Target, a cupin domain-containing protein: MHGHAVQSRRPSMAGSKLIRFSEEATVARGDGIESIRLTPQPLEGQDFVMGTTSFPPGTAIRLHSHNCVEQVTVLEGEAVVELNGREMAVRPYDTTQVPAGEQHRFINSGETAMRILWVYGSTEVTRTFADTGETVEQFHRQ

Starting design, a 63-residue minibinder: ARRIPLEDLPPAAREAYDKLLAEEGPPASVNVYEGVDEDGHRYVLIIVRLKSGEIRVLWVRID

Here is the predicted structure of the unmutated complex.
């Protein structure tokens, strides 16, 4: 099947792009937690976004779920993940796969900064807080 | 967040910690932090390393 090959597919407008970590905006999440989105603009056909979040010692984000799958890899430091009611120690390069709708969070359990790399399987991501049931856009907050 | 002494636990966090002690016994170590979450609510985070090596985490809103 192909009746419209020339019109339904275009090269990416910019082609490949280098996204420099040091140039991307830092988004404060409270309590010194900071996120840097590394997919500022998805390419045509890109169905995921990624970024990092940095946690000072003794911090965590509220328990929550998303409308899509998420993978999270620990890049540095020591963490505990709370995943579907279970707490598990995770170390650098350990990776969690989190289904849509499943409650989770990361906790910096160490004495130094902890950083995660996250990938969402959608370009439109929501966050639903476990304690209130409130749903907000993941990247809308300033 | 900042580290605080275990003796300074606010009442709700103390209650949660005491329940954990009753269930798990005396821990190998305990680190306690106090902070303010994304919505401006104060919390206490208690990281408990059990003698087995397992970790338990208590997150308690205190405001």
């Amino acid at each position: 099947m192909h009746g419209h090959a020339v019109q339904s597919r275009r090269p990416s407008m910019a082609g490949s792009k280098l996204i420099r970590f040091s140039e991307e905006a830092t988004v404060a999440r409270g309590d010194g937690i900071e996120s840097i989105r590394l997919t500022p603009q998805p390419l045509e056909g890109q169905d995921f976004v990624m970024g990092t979040t940095s946690f000072p010692p003794g911090t965590a984000i509220r328990l929550h779920s998303h409308n899509c799958v998420e993978q999270v890899t620990v890049l540095e430091g020591e963490a505990v993940v709370e995943l579907n009611g279970r707490e598990m120690a995770v170390r650098p390069y350990d990776t969690t796969q989190v289904p849509a709708g499943e409650q989770h969070r990361f906790i910096n359990s160490g004495e130094t900064a902890m950083r995660i790399l996250w990938v969402y399987g959608s370009t439109e991501v929501t966050r639903t807080f476990a304690d209130t049931g409130e749903t907000v856009e993941q990247f809308h907050r300033q | 967040a900042r580290r605080i002494p275990l003796e300074d636990l606010p009442p709700a966090a103390r209650e949660a910690y005491d329940k954990l002690l009753a269930e798990e016994g005396p821990p190998a170590s305990v680190n306690v932090y106090e902070g303010v979450d994304e919505d401006g609510h104060r919390y206490v985070l208690i990281i408990v390393r059990l003698k087995s090596g397992e970790i338990r985490v208590l997150w308690v809103r205190i405001d």

The site combined target strands, carrying hydrophobic V80 and I107 alongside charged E87 and R105, with loops presenting D31, P57 to R62, and S109 to E111. The binder met this surface with its own strands and loops. All structures and effects on binding described here were computed, and none was tested experimentally.

Each step changed two binder residues in the reference, the best design up to that point.

## Step 1: V36M and V57W

Binder V36 grazed target D31, while V57 rested on target V80 and I107 and made a backbone hydrogen bond to E87. Following V36M and V57W, the binder was predicted to bind about as strongly as before, and neither change was kept. W57 added packing on target E82 and E87, but binder R3 lost its salt bridge to target E111, perhaps offsetting the gain.

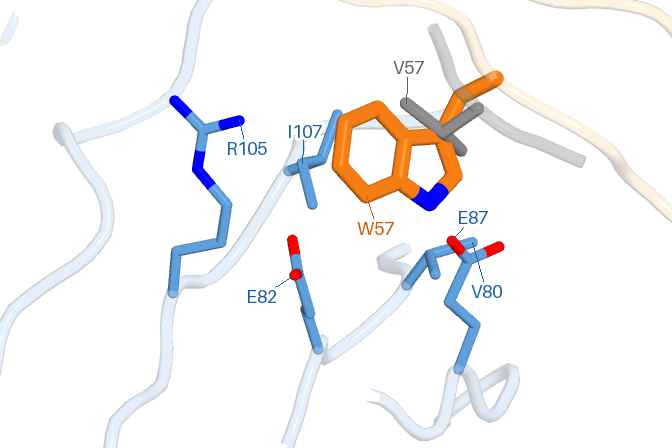
V57W among target V80, E82, E87 and I107, with the old side chain gray, the new one orange and target residues blue. The close-ups each come from a single predicted structure, whose polar contacts are dashed; the text counts only contacts that most of the models share.

## Step 2: A1M and L45Y

The backbone of binder A1 hydrogen-bonded to target D31, and L45, on strand 2, lay against target G58 and I107. For predicted binding, A1M with L45Y was severely detrimental. The variant could not be placed reliably on the target. Tyrosine may have been too bulky for leucine's space, though either change could have been responsible.

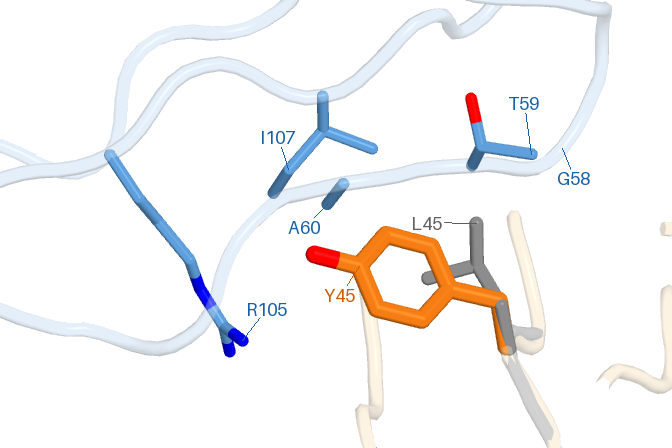
L45Y, laid onto the earlier design's pose, near target G58, T59 and I107.

## Step 3: Y43F and R56L

Binder Y43 hydrogen-bonded to target D31 and the G58 backbone, whereas R56 scarcely reached target E87. When Y43F and R56L were modeled, the complex was greatly destabilized. No dependable arrangement emerged. Phenylalanine lacks tyrosine's hydroxyl, so losing a polar group in polar surroundings was one plausible cause.

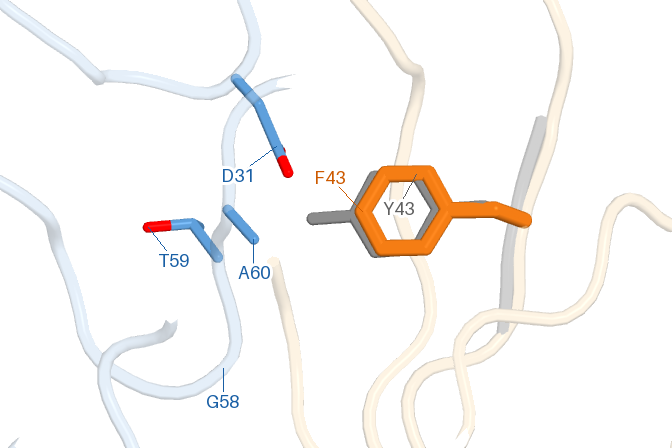
Y43F, superimposed on the earlier design's pose, beside target D31 and G58.

## Step 4: D39R and V57H

Binder D39 formed a salt bridge with target R62, and V57 covered target V80 and I107. Following D39R and V57H, predicted binding stayed about the same, so the reference stood. R39 packed against target R62 despite their like charges, while H57 left target V80 and added a hydrogen bond to E87. Gains and losses may have balanced.

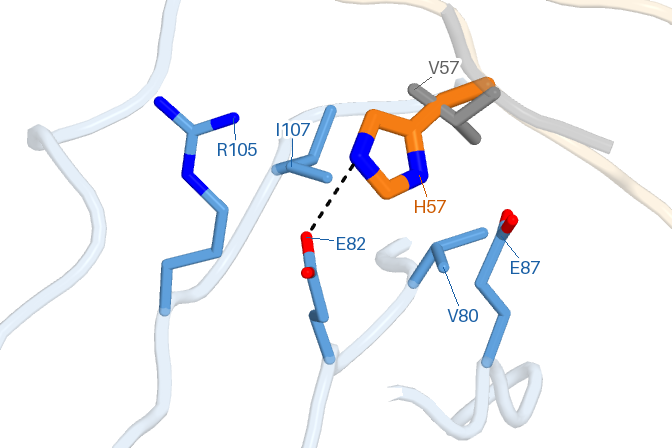
V57H with target V80, E87 and I107.

## Step 5: A1R and N31A

Binder A1 held target D31 through its backbone, and binder N31, on strand 1, hydrogen-bonded to target E111. A1R with N31A was computed to be detrimental to binding. The binder's placement became uncertain. An alanine side chain cannot hydrogen-bond, which offered one explanation, and the larger terminal residue offered another.

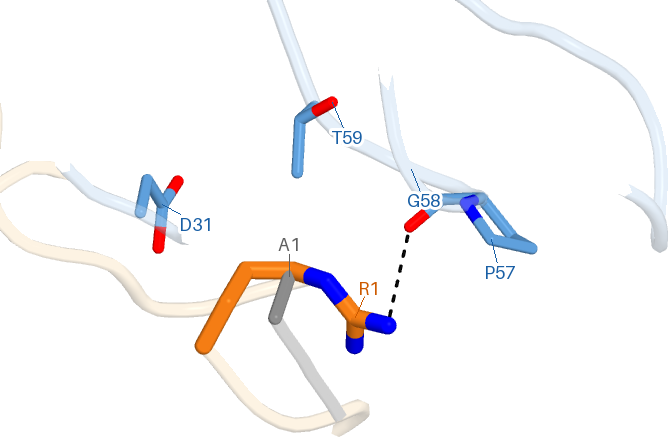
A1R near target D31, P57 and G58.

## Step 6: R3K and N31K

Both binder residues engaged target E111, R3 by a salt bridge and N31 by a hydrogen bond. When R3K and N31K were modeled, the complex was stabilized, and this design became the reference.

K3 preserved its salt bridge, while K31 added a second to target E111 and a hydrogen bond to the S109 backbone. Binder Y33 also gained a hydrogen bond to the target G110 backbone. Lysine's reach and positive charge probably suited this acidic loop better than short, neutral asparagine, although the two changes were not separated.

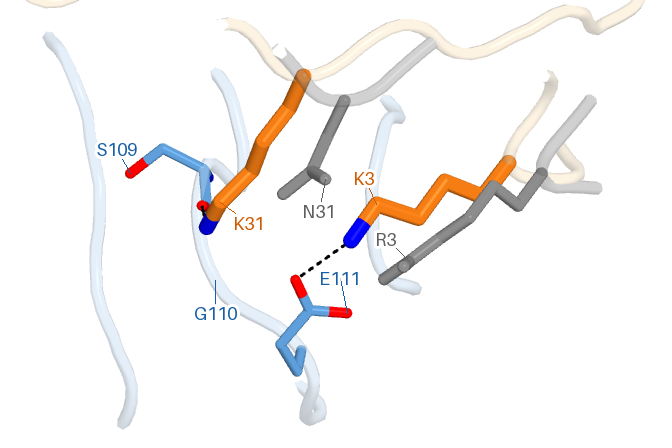
N31K and R3K with target S109, G110 and E111.

## Step 7: A1K and G35L

Binder A1 now touched target G58 as well as D31, and G35, on strand 1, just brushed target D31. Following A1K and G35L, the binder was expected to bind far more weakly. Its position was too uncertain to read contacts from. Both changes enlarged very small residues near the target, making crowding a reasonable guess.

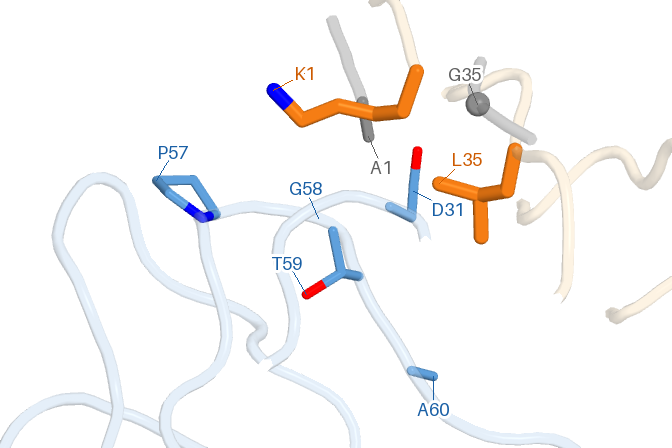
A1K and G35L near target D31 and P57 to A60.

## Step 8: E24D and L58P

Neither binder E24, in the helix, nor L58, in a loop, had a consistent target contact. For predicted binding, E24D with L58P was beneficial, and both were carried forward.

The new residues made no lasting contact either, but the interface shifted. Binder D37 gained a salt bridge to target R62, E38 packed on target R29, and V57 gained a backbone hydrogen bond to target R105. Meanwhile, binder Y33 and Y43 lost hydrogen bonds to the target backbone, and L45 left target I107. Proline restricts backbone motion and may have helped position neighboring V57, but the contacts did not settle the cause.

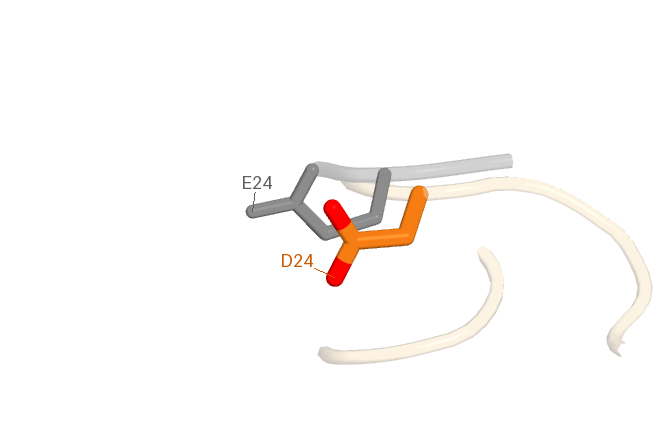
E24D, with no target residue close enough to be drawn.

## Step 9: V57Y and W59Q

Binder V57 packed on target V80, E87 and I107, with backbone hydrogen bonds to E87 and R105. Binder W59 leaned on target R62. When V57Y and W59Q were modeled, the complex was strongly destabilized. No trustworthy binding geometry remained. Making two nearby hydrophobic residues more polar, with very different shapes, may have loosened this edge of the interface.

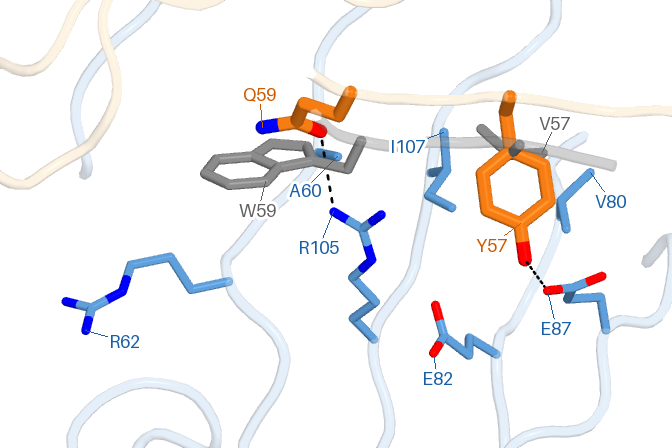
V57Y and W59Q with target R62, V80, E87, R105 and I107.

## Step 10: A1L and R49E

Binder A1 still bonded to target D31, while R49, on strand 2, had no regular target partner. Following A1L and R49E, predicted binding was much weaker. The model gave no clear placement. Every larger residue tried at binder position 1 had now accompanied a loss, suggesting a preference for alanine, though the charge reversal at 49 could also have mattered.

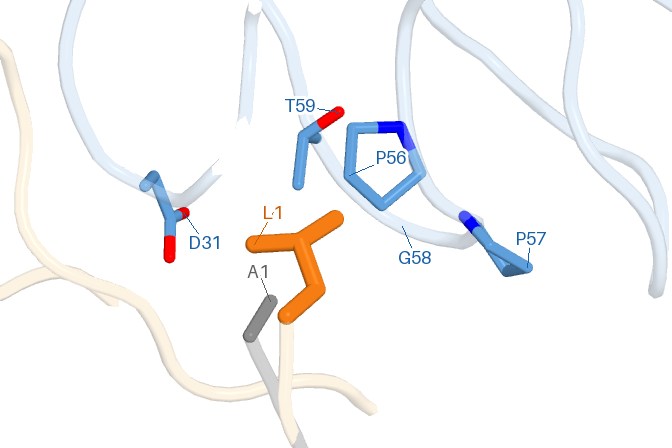
A1L, laid onto the earlier design's pose, near target D31 and P56 to T59.

## Step 11: Y43R and W59M

Binder Y43 packed against and hydrogen-bonded to target D31, and W59, on strand 4, lay on target R62. For modeled binding, Y43R with W59M was highly beneficial, giving a new reference.

R43 formed a salt bridge with target D131 and packed on R62, which binder M59 also touched. Binder V36 gained a backbone-to-backbone hydrogen bond with target D31, and L45 gained packing on target T59. The salt bridge plausibly outweighed repulsion between the two arginines, while flexible methionine may have fitted more easily than tryptophan. The credit belonged to the pair.

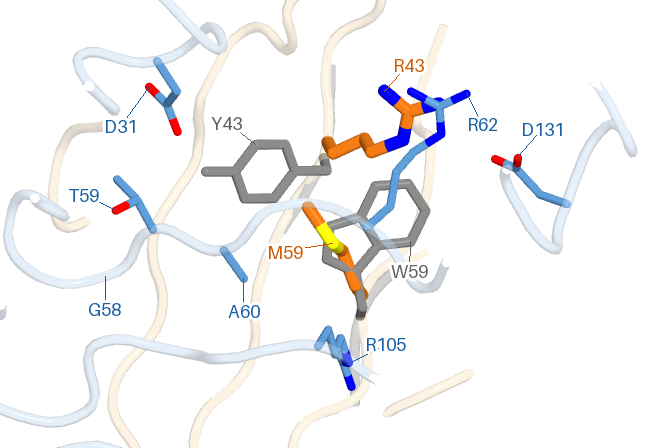
Y43R and W59M with target D31, R62, R105 and D131.

## Step 12: K31N and M59W

Binder K31 engaged target S109 and E111, and M59 rested on target R62. When K31N and M59W were modeled, restoring two starting residues, the complex was greatly destabilized. N31 made no steady contact, whereas W59 spread over target A60, I61 and R62. The broader packing apparently failed to repay the lost lysine interactions, or was itself unfavorable.

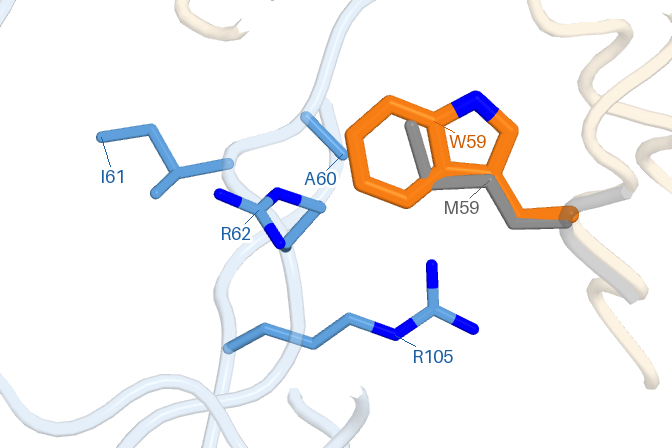
M59W beside target A60, I61, R62 and R105.

## Step 13: R43F and M59Q

Binder R43 paired with target D131, and both it and M59 packed on target R62. Following R43F and M59Q, the binder was predicted to bind more weakly. F43 only skimmed target D31, while Q59 stayed on target R62 and hydrogen-bonded to R105. The missing salt bridge was a likely cost, as was binder D39 approaching the similarly charged target E134.

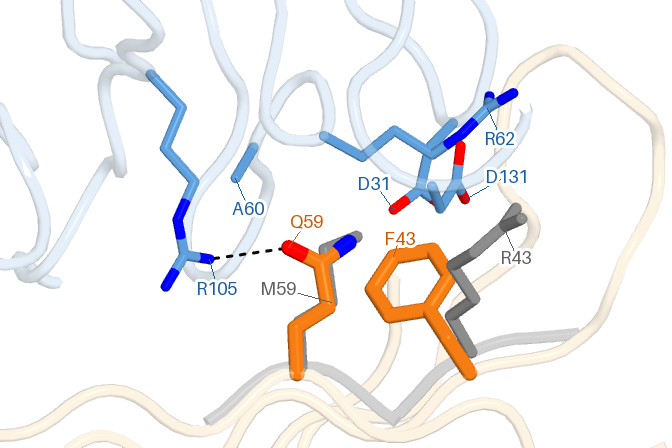
M59Q and R43F with target D31, R62, R105 and D131.

## Step 14: K31F and I47L

Binder K31 bonded to target S109 and E111, while I47, on strand 2, packed on target S109. For predicted binding, K31F with I47L was detrimental. L47 kept that packing, but F31 found no stable partner. Binder L45 shifted from target G58 and T59 to I107, and binder V57 lost its backbone bond to target E87. This again suggested that position 31 benefited from positive charge.

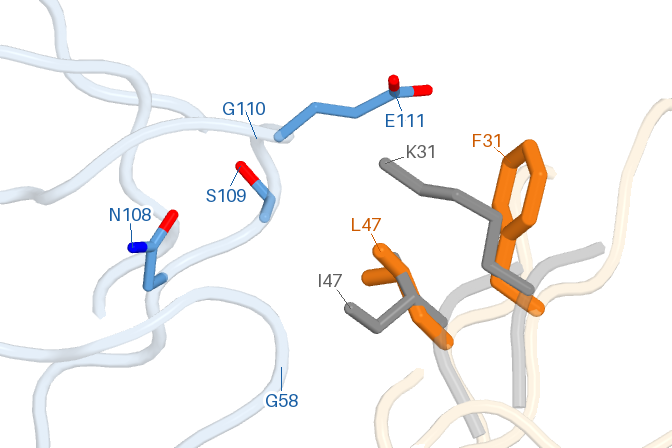
I47L and K31F near target G58 and N108 to E111.

## Step 15: V36T and E38K

Binder V36 shared a backbone hydrogen bond with target D31, and loop residue E38 lay against target R29. When V36T and E38K were modeled, the complex was essentially unaffected, and the reference stayed. Both contacts survived, probably because a backbone bond tolerates a similar side chain and lysine can pack much as glutamate does. K38 added a hydrogen bond to the target A28 backbone, while binder D39 lost its salt bridge to target R62.

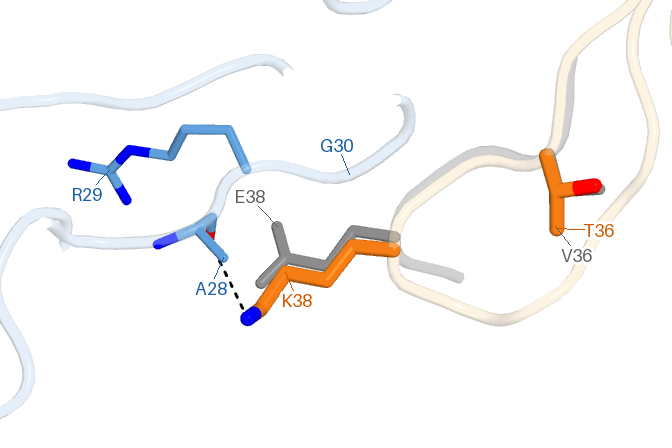
E38K and V36T with target A28, R29 and G30.

## Step 16: Y33W and I47E

Binder Y33, on strand 1, covered target P57 and G58, and I47 touched target S109. Following Y33W and I47E, computed binding was far weaker. Both new residues hydrogen-bonded to target S109, but binder A1 and V36 lost their bonds to target D31, and D37 lost its salt bridge to target R62. Accommodating a larger ring and a new charge may have pulled the binder off these anchors.

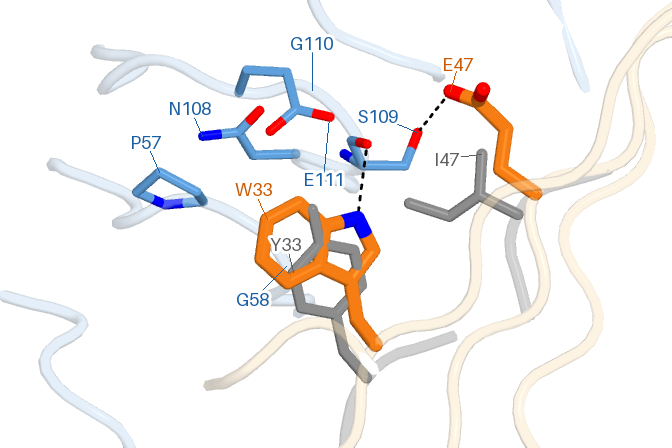
Y33W and I47E with target P57, G58, S109 and E111.

## Step 17: Y33A and M59S

Binder Y33 sat on target P57 and G58, and M59 on target R62. For predicted binding, Y33A with M59S was strongly detrimental. A33 reached only target G58, S59 hardly met target R105, and binder L45 lost its contact with target G58. Shortening both side chains probably removed too much packing surface.

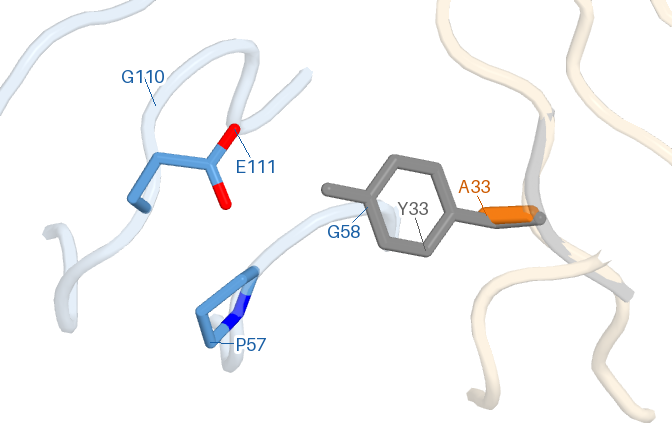
Y33A beside target P57, G58, G110 and E111.

## Step 18: L45M and V57F

Binder L45 packed on target G58 and T59. Binder V57 touched target I107 and made backbone hydrogen bonds to E87 and R105. When L45M and V57F were modeled, the complex was greatly destabilized.

Both new side chains touched more target residues, yet F57 lacked the two backbone bonds. Binder D37 and R43 also lost their respective salt bridge and packing with target R62, although R43 gained a salt bridge to target D31. The extra packing seemed to come at the expense of better-placed interactions.

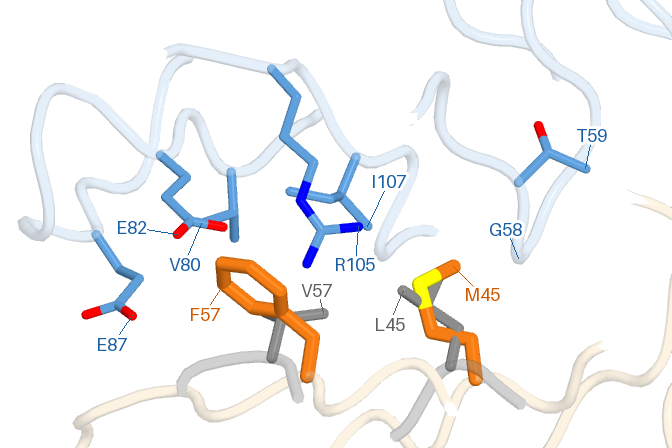
V57F and L45M with target G58, T59, V80, E87, R105 and I107.

## The resulting design

The best design came from step 11 and carried R3K, E24D, N31K, Y43R, L58P and W59M. It was predicted to bind far better than the start, with a confidently modeled interface.

Final sequence: ARKIPLEDLPPAAREAYDKLLAEDGPPASVKVYEGVDEDGHRRVLIIVRLKSGEIRVPMVRID

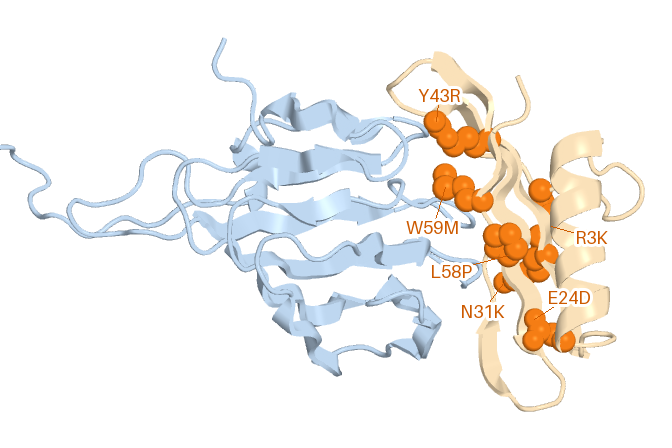
The whole final complex, with the target pale blue, the binder pale orange and side chains that differ from the start as orange spheres.

The predictions favored a binder that matched the charges on the target's loops: lysines at binder positions 3 and 31 for target E111, arginine at 43 for target D131, and aspartate at 37 for target R62. For packing, they favored tyrosine at 33 over target P57 and G58, and moderately sized hydrophobic residues at binder 45, 47, 57 and 59. Binder I55, never varied, covered target V80 and A89. Backbone hydrogen bonds completed the fit, from binder 1 and 36 to target D31, and from binder 57 to target E87 and R105.

Because changes came in pairs, these preferences remained inferences. Binder positions 36, 38 and 39 looked tolerant, while rings at 57 brought no predicted gain and sometimes accompanied large losses. The predictions disfavored enlarging A1, removing the charges at 31 or 43, resizing Y33, replacing L45 or M59, and adding contact area at the cost of backbone hydrogen bonds.